# Side-chain substitutions in a minibinder against a Nudix hydrolase domain

The site on this Nudix hydrolase domain-containing protein from Bacillales posed a problem of mixed chemistry. Aromatic loop residues and a glycine-rich strand lay among acidic and basic side chains, so a binder had to cover nonpolar surface while accommodating charges of both signs.

The target sequence was: MAWYHAVAKWYWKIRKPLTLGVRVIVTDKEKGVLLIRHTYVHGWYLPGGGVERGESFGEAARRELWEECGIRADVLTLCHLFYSEREGKRDHIALYHVDLTPGQELHKDDKEVAEMRFFAWDELPQEISPATERRLSQYRMQSFQSDHW

The starting design, a helical minibinder of 92 residues, was: SNGLSPAQVARLQRALAAANLLSLDGFIKVIRLVVKFSEGLDPERYSYINEELDSRYKEFKRKLRRAKTEEEKKAVSAETKAEMDAFLESLQ

Computed backbone of the complex, before any changes:
């Protein structure tokens, strides 16, 4: 047990990093909304991830859609910006929407994505994350009354 | 309950310390243990933890892929362990 570990833990506890993320509501007129389930964690979530150095929110959203779902998005619409301060970091999340282009095939990374499915709006999965369910509810009502994720 | 016990966190921190974070598989093993220990928590808290673990996994994967030397990989591993250690402590 080196003092380096103690100093590193102290540093990370105090700093509380500022992070930027994106989530995307992908819709299909007939099939509903796209949700994703990973192999190493629990629950159904919107596609998305962190914003990398040197990219905009929109660029991150397009990259994550391509990497997780094999989707090439043309027009992304920014829905709302959210804030979340939870243990260990301060997180800002941009929520986007895109209609899936007819005929576009989805491809997933089988190693890390257990399942990727469209759910009809009245048939959302029981294991949907509460935050994801709230975002979909706000989207459907066309009303984002809270800035908290 | 909305938190892990100090004993649970200590067990996870020991698993993290012993983990081989020069590979993705080592980190996934730690993640799966955190998910298991968190199953009994409030659904909102459990969902948050799972989202956070996914985010940290993706960041680790990107950093590890960009590391070109063994020294850089070791630095990524050490940084990730420190960040995860602090995160685990925040779950108490």
């Amino acid at each position: 047990m080196a003092w380096y570990h103690a100093v590193a833990k102290w540093y990370w506890k105090i700093r509380k990093p500022l992070t930027l993320g994106v989530r995307v509501i992908v819709t299909d007129k007939e099939k509903g909304v796209l949700l994703i389930r990973h192999t190493y964690v629990h629950g159904w979530y919107l596609p998305g991830g962190g914003v990398e150095r040197g990219e905009s929110f929109g660029e991150a959203a397009r990259r994550e859609l391509w990497e997780e779902c094999g989707i090439r998005a043309d027009v992304l619409t920014l829905c709302h910006l959210f804030y979340s301060e939870r243990e260990g970091k301060r997180d800002h999340i941009a929520l986007y929407h895109v209609d899936l282009t007819p005929g576009q095939e989805l491809h997933k990374d089988d190693k890390e994505v257990a399942e990727m499915r469209f759910f009809a709006w009245d048939e959302l999965p029981q294991e949907i994350s509460p935050a994801t369910e709230r975002r979909l509810s706000q989207y459907r009502m066309q009303s984002f009354q809270s800035d908290h994720w | 309950s909305n938190g892990l016990s100090p004993a649970q966190v200590a067990r996870l921190q020991r698993a993290l310390a012993a983990a081989n974070l020069l590979s993705l598989d080592g980190f996934i093993k730690v993640i799966r243990l955190v998910v298991k220990f968190s199953e009994g928590l409030d659904p909102e808290r459990y969902s948050y933890i799972n989202e956070e673990l996914d985010s940290r996994y993706k960041e680790f994967k990107r950093k590890l892929r960009r590391a070109k030397t063994e020294e850089e990989k070791k630095a990524v591993s050490a940084e990730t362990k420190a960040e995860m250690d602090a995160f685990l402590e925040s779950l108490q």

Each round applied one or more substitutions to the running best, initially the starting design. All structures and binding outcomes were computational predictions, with none measured in the laboratory.

## Round 1: D to L at position 85

The D to L substitution greatly reduced predicted binding and was discarded. In helix 4, binder D85 had formed a salt bridge with target K9. Leucine cannot pair with a charge, but the variant could not be placed reliably on the target, leaving the cause uncertain.

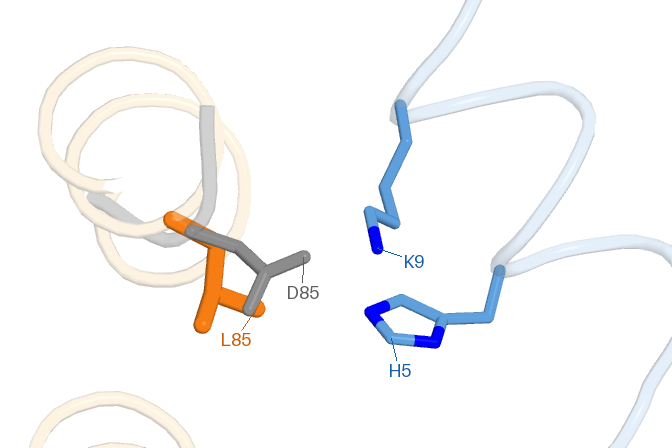
D to L at position 85, overlaid on the earlier pose, with the old side chain gray, the new one orange and target H5 and K9 blue. Throughout, dashed lines are the polar contacts of just the one model drawn; only those that persist from model to model count as bonds in the text.

## Round 2: L to N at position 91

The sequence containing N at position 91 was predicted to bind more loosely and was dropped. Binder L91, in helix 4, had no consistent target partner, and asparagine only grazed target E87. Salt bridges to target R134 and E52 disappeared elsewhere while other contacts formed, suggesting an indirect effect.

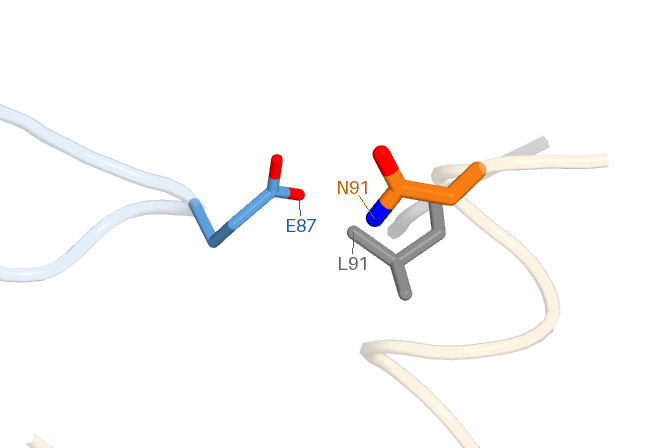
L to N at position 91, with target E87.

## Round 3: E to K at position 52, K to E at position 58 and E to D at position 83

The predicted outcome for these substitutions was a large loss, and none was kept. Binder E52 had brushed target K89, binder K58 had engaged target E68 and the G48 backbone, and binder E83 had rested on target W12. No reliable pose emerged. An acid facing target E68 might have been repelled, but its effect was not isolated.

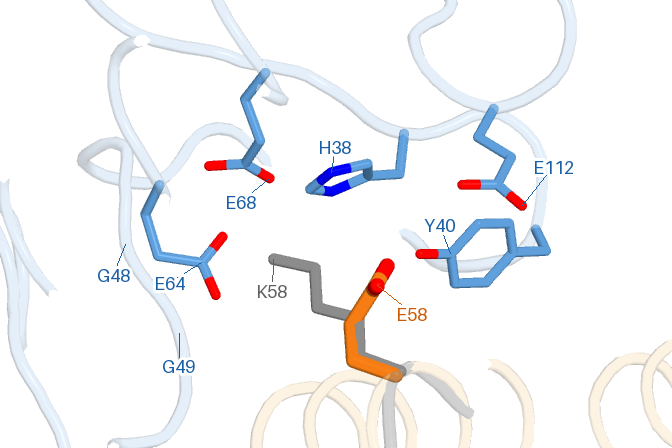
K to E at position 58, overlaid on the earlier pose, with target residues including G48, E64 and E68.

## Round 4: L to R at position 53

The L to R substitution did essentially nothing to predicted binding and was not adopted. In helix 3, leucine had lightly touched target V41, and arginine merely skimmed target H38, Y40 and V41. The binder shifted, exchanging contacts with no apparent net benefit.

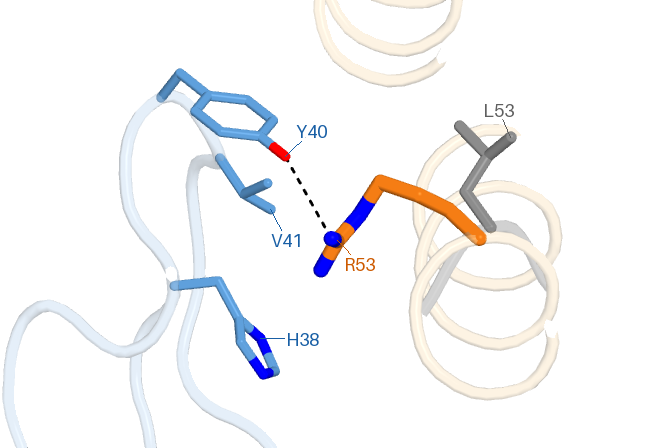
L to R at position 53, with target H38, Y40 and V41.

## Round 5: Y to R at position 46

The sequence containing R at position 46 was predicted to bind about as tightly, so tyrosine stayed. Its ring, in helix 3, had lain against target H42, whereas arginine found no lasting partner. Binder V35 picked up contact with that histidine, perhaps compensating.

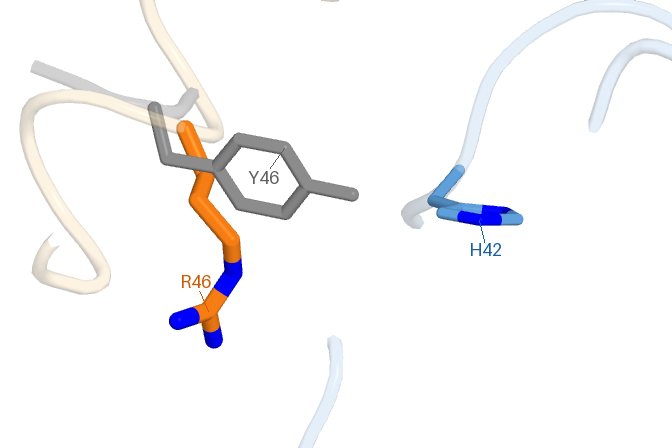
Y to R at position 46, with target H42.

## Round 6: Q to E at position 13

The computed outcome for Q to E was a large loss, and the running best stood. Binder Q13, in helix 1, had only grazed target K9, and the variant had no dependable pose. So marginal a contact did not explain the result.

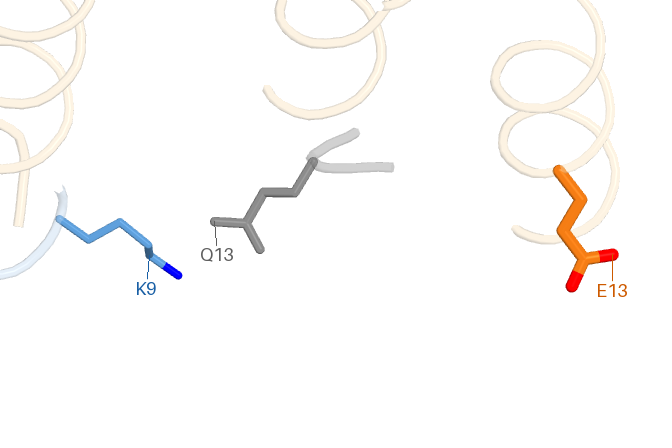
Q to E at position 13, overlaid on the earlier pose, with target K9.

## Round 7: E to H at position 44

The E to H substitution left predicted binding essentially unchanged and was not retained. Binder E44, in helix 3, had formed a salt bridge with target R134, while histidine made no persistent contact. That ion pair therefore appeared dispensable.

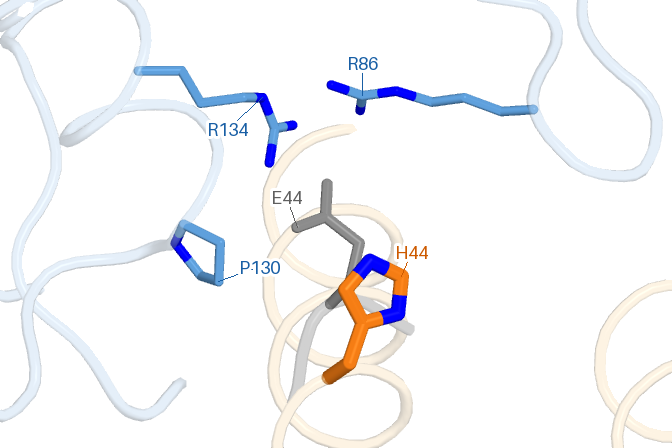
E to H at position 44, with target R86, P130 and R134.

## Round 8: N to V at position 50

The sequence containing V at position 50 was predicted to bind far more loosely and was rejected. In helix 3, binder N50 had nestled against target V41 and H42 and hydrogen-bonded to the H42 backbone. Valine touched target V41 and Y45, but both it and binder Y46 lacked contact with target H42. The amide probably anchored this loop through a bond that a hydrocarbon side chain cannot make.

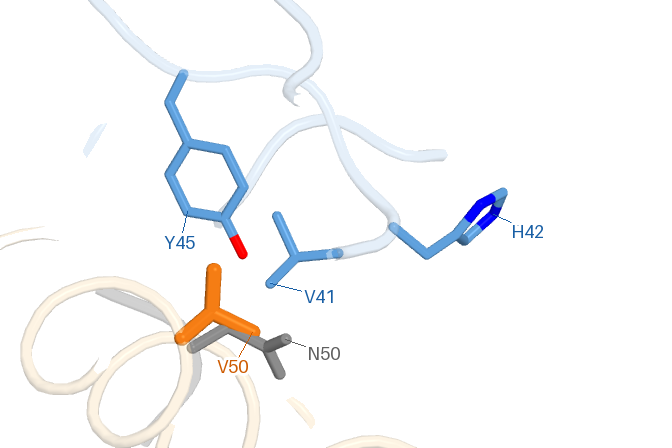
N to V at position 50, with target V41, H42 and Y45.

## Round 9: I to R at position 28

The I to R substitution improved predicted binding and entered the running best. In helix 2, isoleucine had scarcely reached target Y40. Arginine lay against that ring and formed a salt bridge with target E112. Its long chain and charged tip seemed well suited to an aromatic surface bordered by an acid.

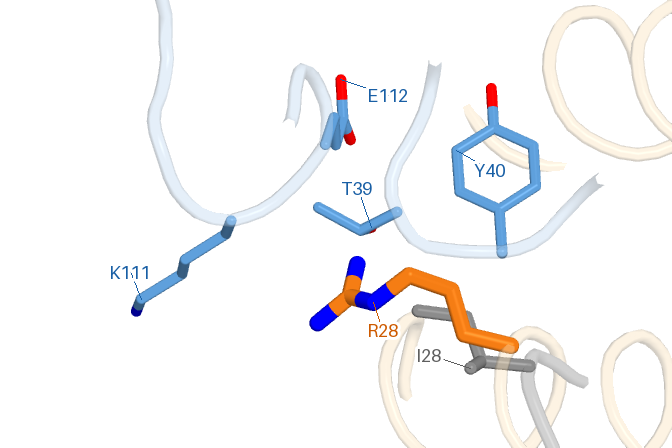
I to R at position 28, with target T39, Y40, K111 and E112.

## Round 10: S to E at position 55

Against the new running best, the predicted outcome for S to E was a loss, so serine remained. In helix 3, it had lightly touched target K89, whereas glutamate sat near target D91. Repulsion between the acids may have outweighed salt bridges gained elsewhere.

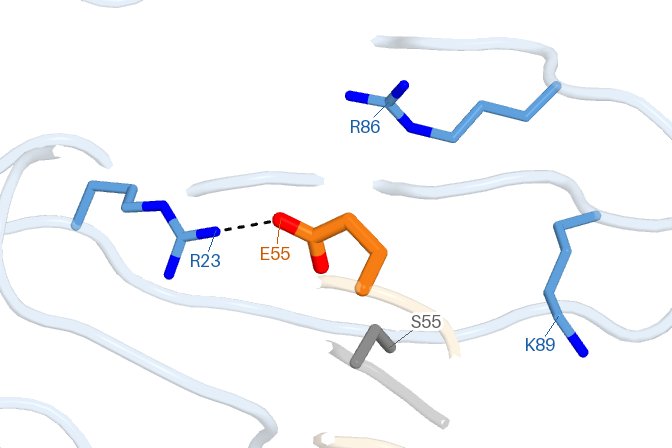
S to E at position 55, with target R23, R86 and K89.

## Round 11: K to L at position 58

The K to L substitution reduced predicted binding and was set aside. From helix 3, lysine had hydrogen-bonded to the backbone of target G48 and paired with target E68. Leucine offered only packing against target G49, which apparently did not repay the lost polar interactions in this background.

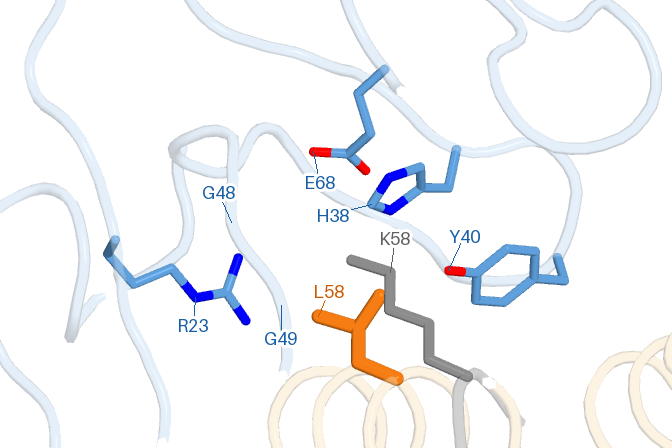
K to L at position 58, with target residues including G48, G49 and E68.

## Round 12: R to N at position 32, Y to N at position 46 and K to Y at position 58

The sequence containing these substitutions was predicted to bind far more loosely and was discarded. Position 32 lost its hydrogen bond to the target T39 backbone and most of its contact with target Y40, while position 46 released target H42. Binder Y58 engaged target H38 in place of G48 and E68. The damage could not be assigned to any one change.

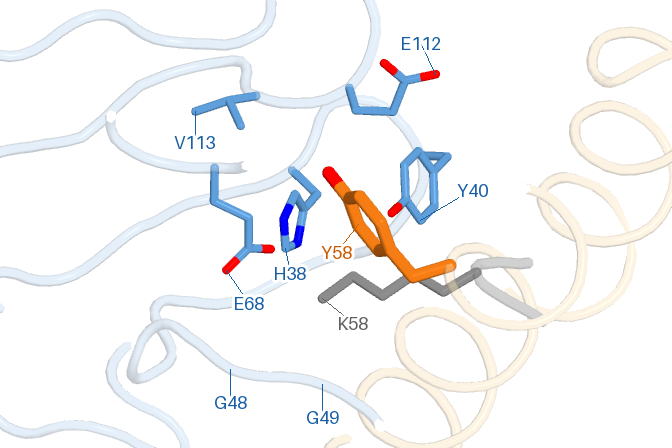
K to Y at position 58, with target residues including H38, G48 and E68.

## Round 13: Y to H at position 46

The predicted outcome for Y to H was neutral, and tyrosine again stayed. The smaller ring only brushed target H42, but binder V35 and E39 gained contact with it. As in round 5, other residues seemed able to cover for the tyrosine.

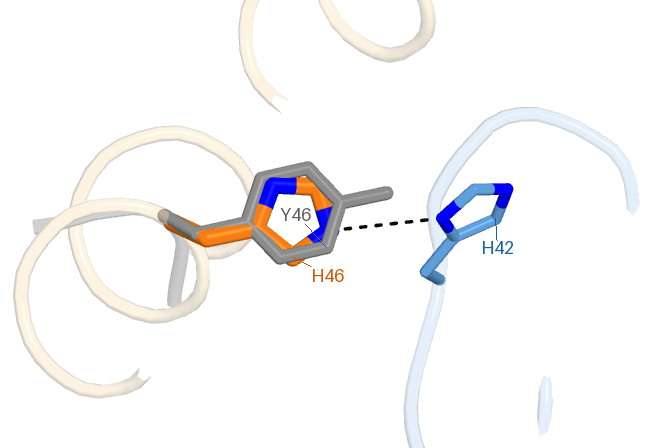
Y to H at position 46, with target H42.

## Round 14: D to N at position 85

The D to N substitution had essentially no effect on predicted binding and was not carried forward. Asparagine gave up a hydrogen bond to target H5 and the salt bridge to target K9. Lost charge alone was thus unlikely to explain round 1. The position may simply have preferred a polar residue, although the backgrounds differed.

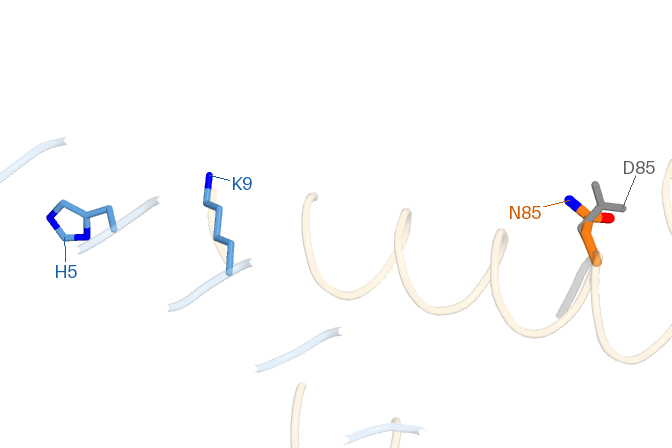
D to N at position 85, with target H5 and K9.

## Round 15: R to E at position 66

The sequence containing E at position 66 was predicted to bind more tightly and became the running best. Binder R66, in helix 3, had paired with target E52 at the start but by now had no stable partner. Glutamate settled against target E52 and R53, forming a salt bridge and backbone hydrogen bonds with the latter. Reversing the charge probably secured this loop, even as binder E44 lost its salt bridges.

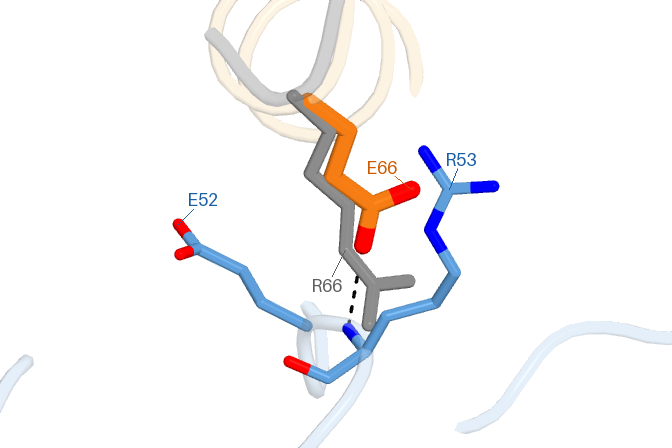
R to E at position 66, with the old binder overlaid on the new pose beside target E52 and R53.

## Round 16: D to Y at position 54

The computed outcome for D to Y was neither gain nor loss, leaving the running best in place. In helix 3, aspartate had paired with target R23 and hydrogen-bonded to target Y40. Tyrosine instead lay against target H38, V41 and Y45 and bonded to the target L46 backbone, apparently an even exchange.

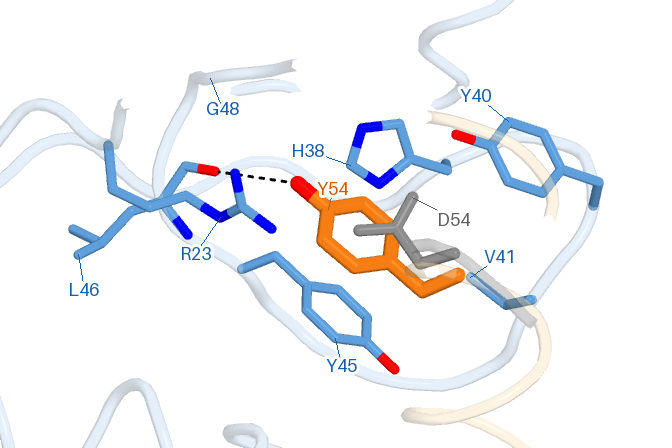
D to Y at position 54, with target residues including R23, H38, Y40, V41 and Y45.

## Round 17: E to R at position 52, D to H at position 54 and K to L at position 58

Together, these substitutions improved predicted binding, and all were kept. Binder R52 stayed against target R86, but the position's salt bridge moved from that residue to target E87. Binder H54 gave up the pairing with target R23 and nestled among target H38, Y40, V41 and Y45. Binder L58 shed lysine's polar contacts and touched only target G49.

Leucine had been unfavorable alone, so context evidently mattered. Lysine had by now lain close to target R23, and removing it along with binder D54 may have avoided an unbalanced positive charge. No individual contribution was isolated.

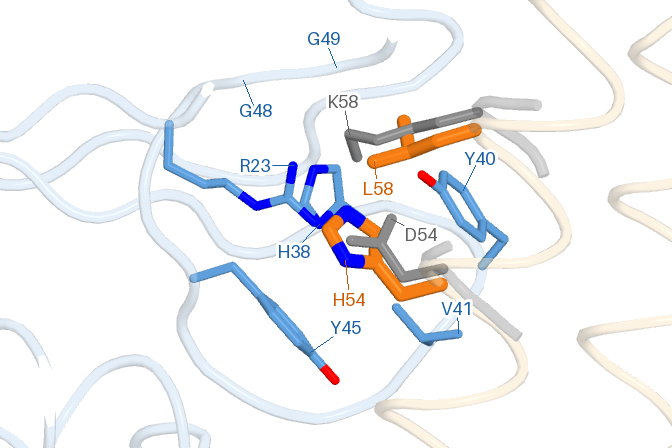
K to L at position 58 and D to H at position 54, with target residues including R23, H38, Y40, Y45 and G49.

## The resulting design and the preferences of the site

The design from round 17 was the overall best and was predicted to bind far better than the start. It carried I to R at position 28, E to R at position 52, D to H at position 54, K to L at position 58 and R to E at position 66.

Its sequence was: SNGLSPAQVARLQRALAAANLLSLDGFRKVIRLVVKFSEGLDPERYSYINERLHSRYLEFKRKLREAKTEEEKKAVSAETKAEMDAFLESLQ

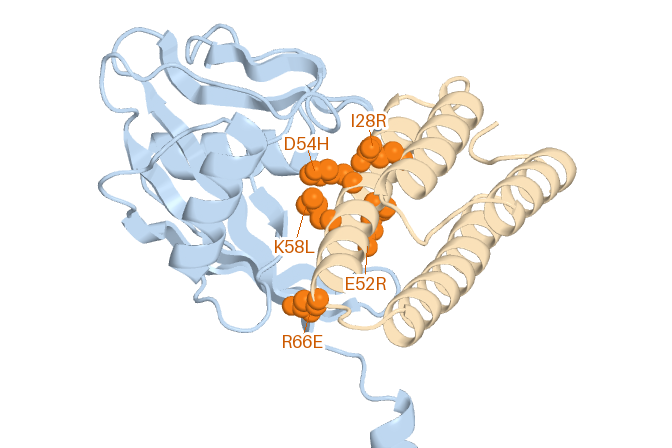
The final complex, with the target pale blue, the binder pale orange and side chains that differ from the start as orange spheres.

The predictions favored an interface carried by helix 3 and supported by helix 2. The clearest preferences were for asparagine at position 50, bonding to the target H42 backbone, arginine at position 28, spanning target Y40 and E112, and glutamate at position 66, meeting target R53. Binder I31, V35 and Y57 added packing on target Y40 and V41, and binder K61 paired with target E112, although these positions were never varied. A base at position 52, a histidine ring at 54 and leucine at 58 were favored as a set. Otherwise, lysine fared best at position 58.

The predictions argued against valine at position 50, leucine at 85, asparagine at 91, and glutamate at 13 or at 55, where it approached target D91. Positions 44, 46 and 53 tolerated the single substitutions tried. Overall, they favored a binder that covered the target surface from H38 to Y45, kept its hydrogen bond to the backbone there, and met the surrounding charges with complementary ones.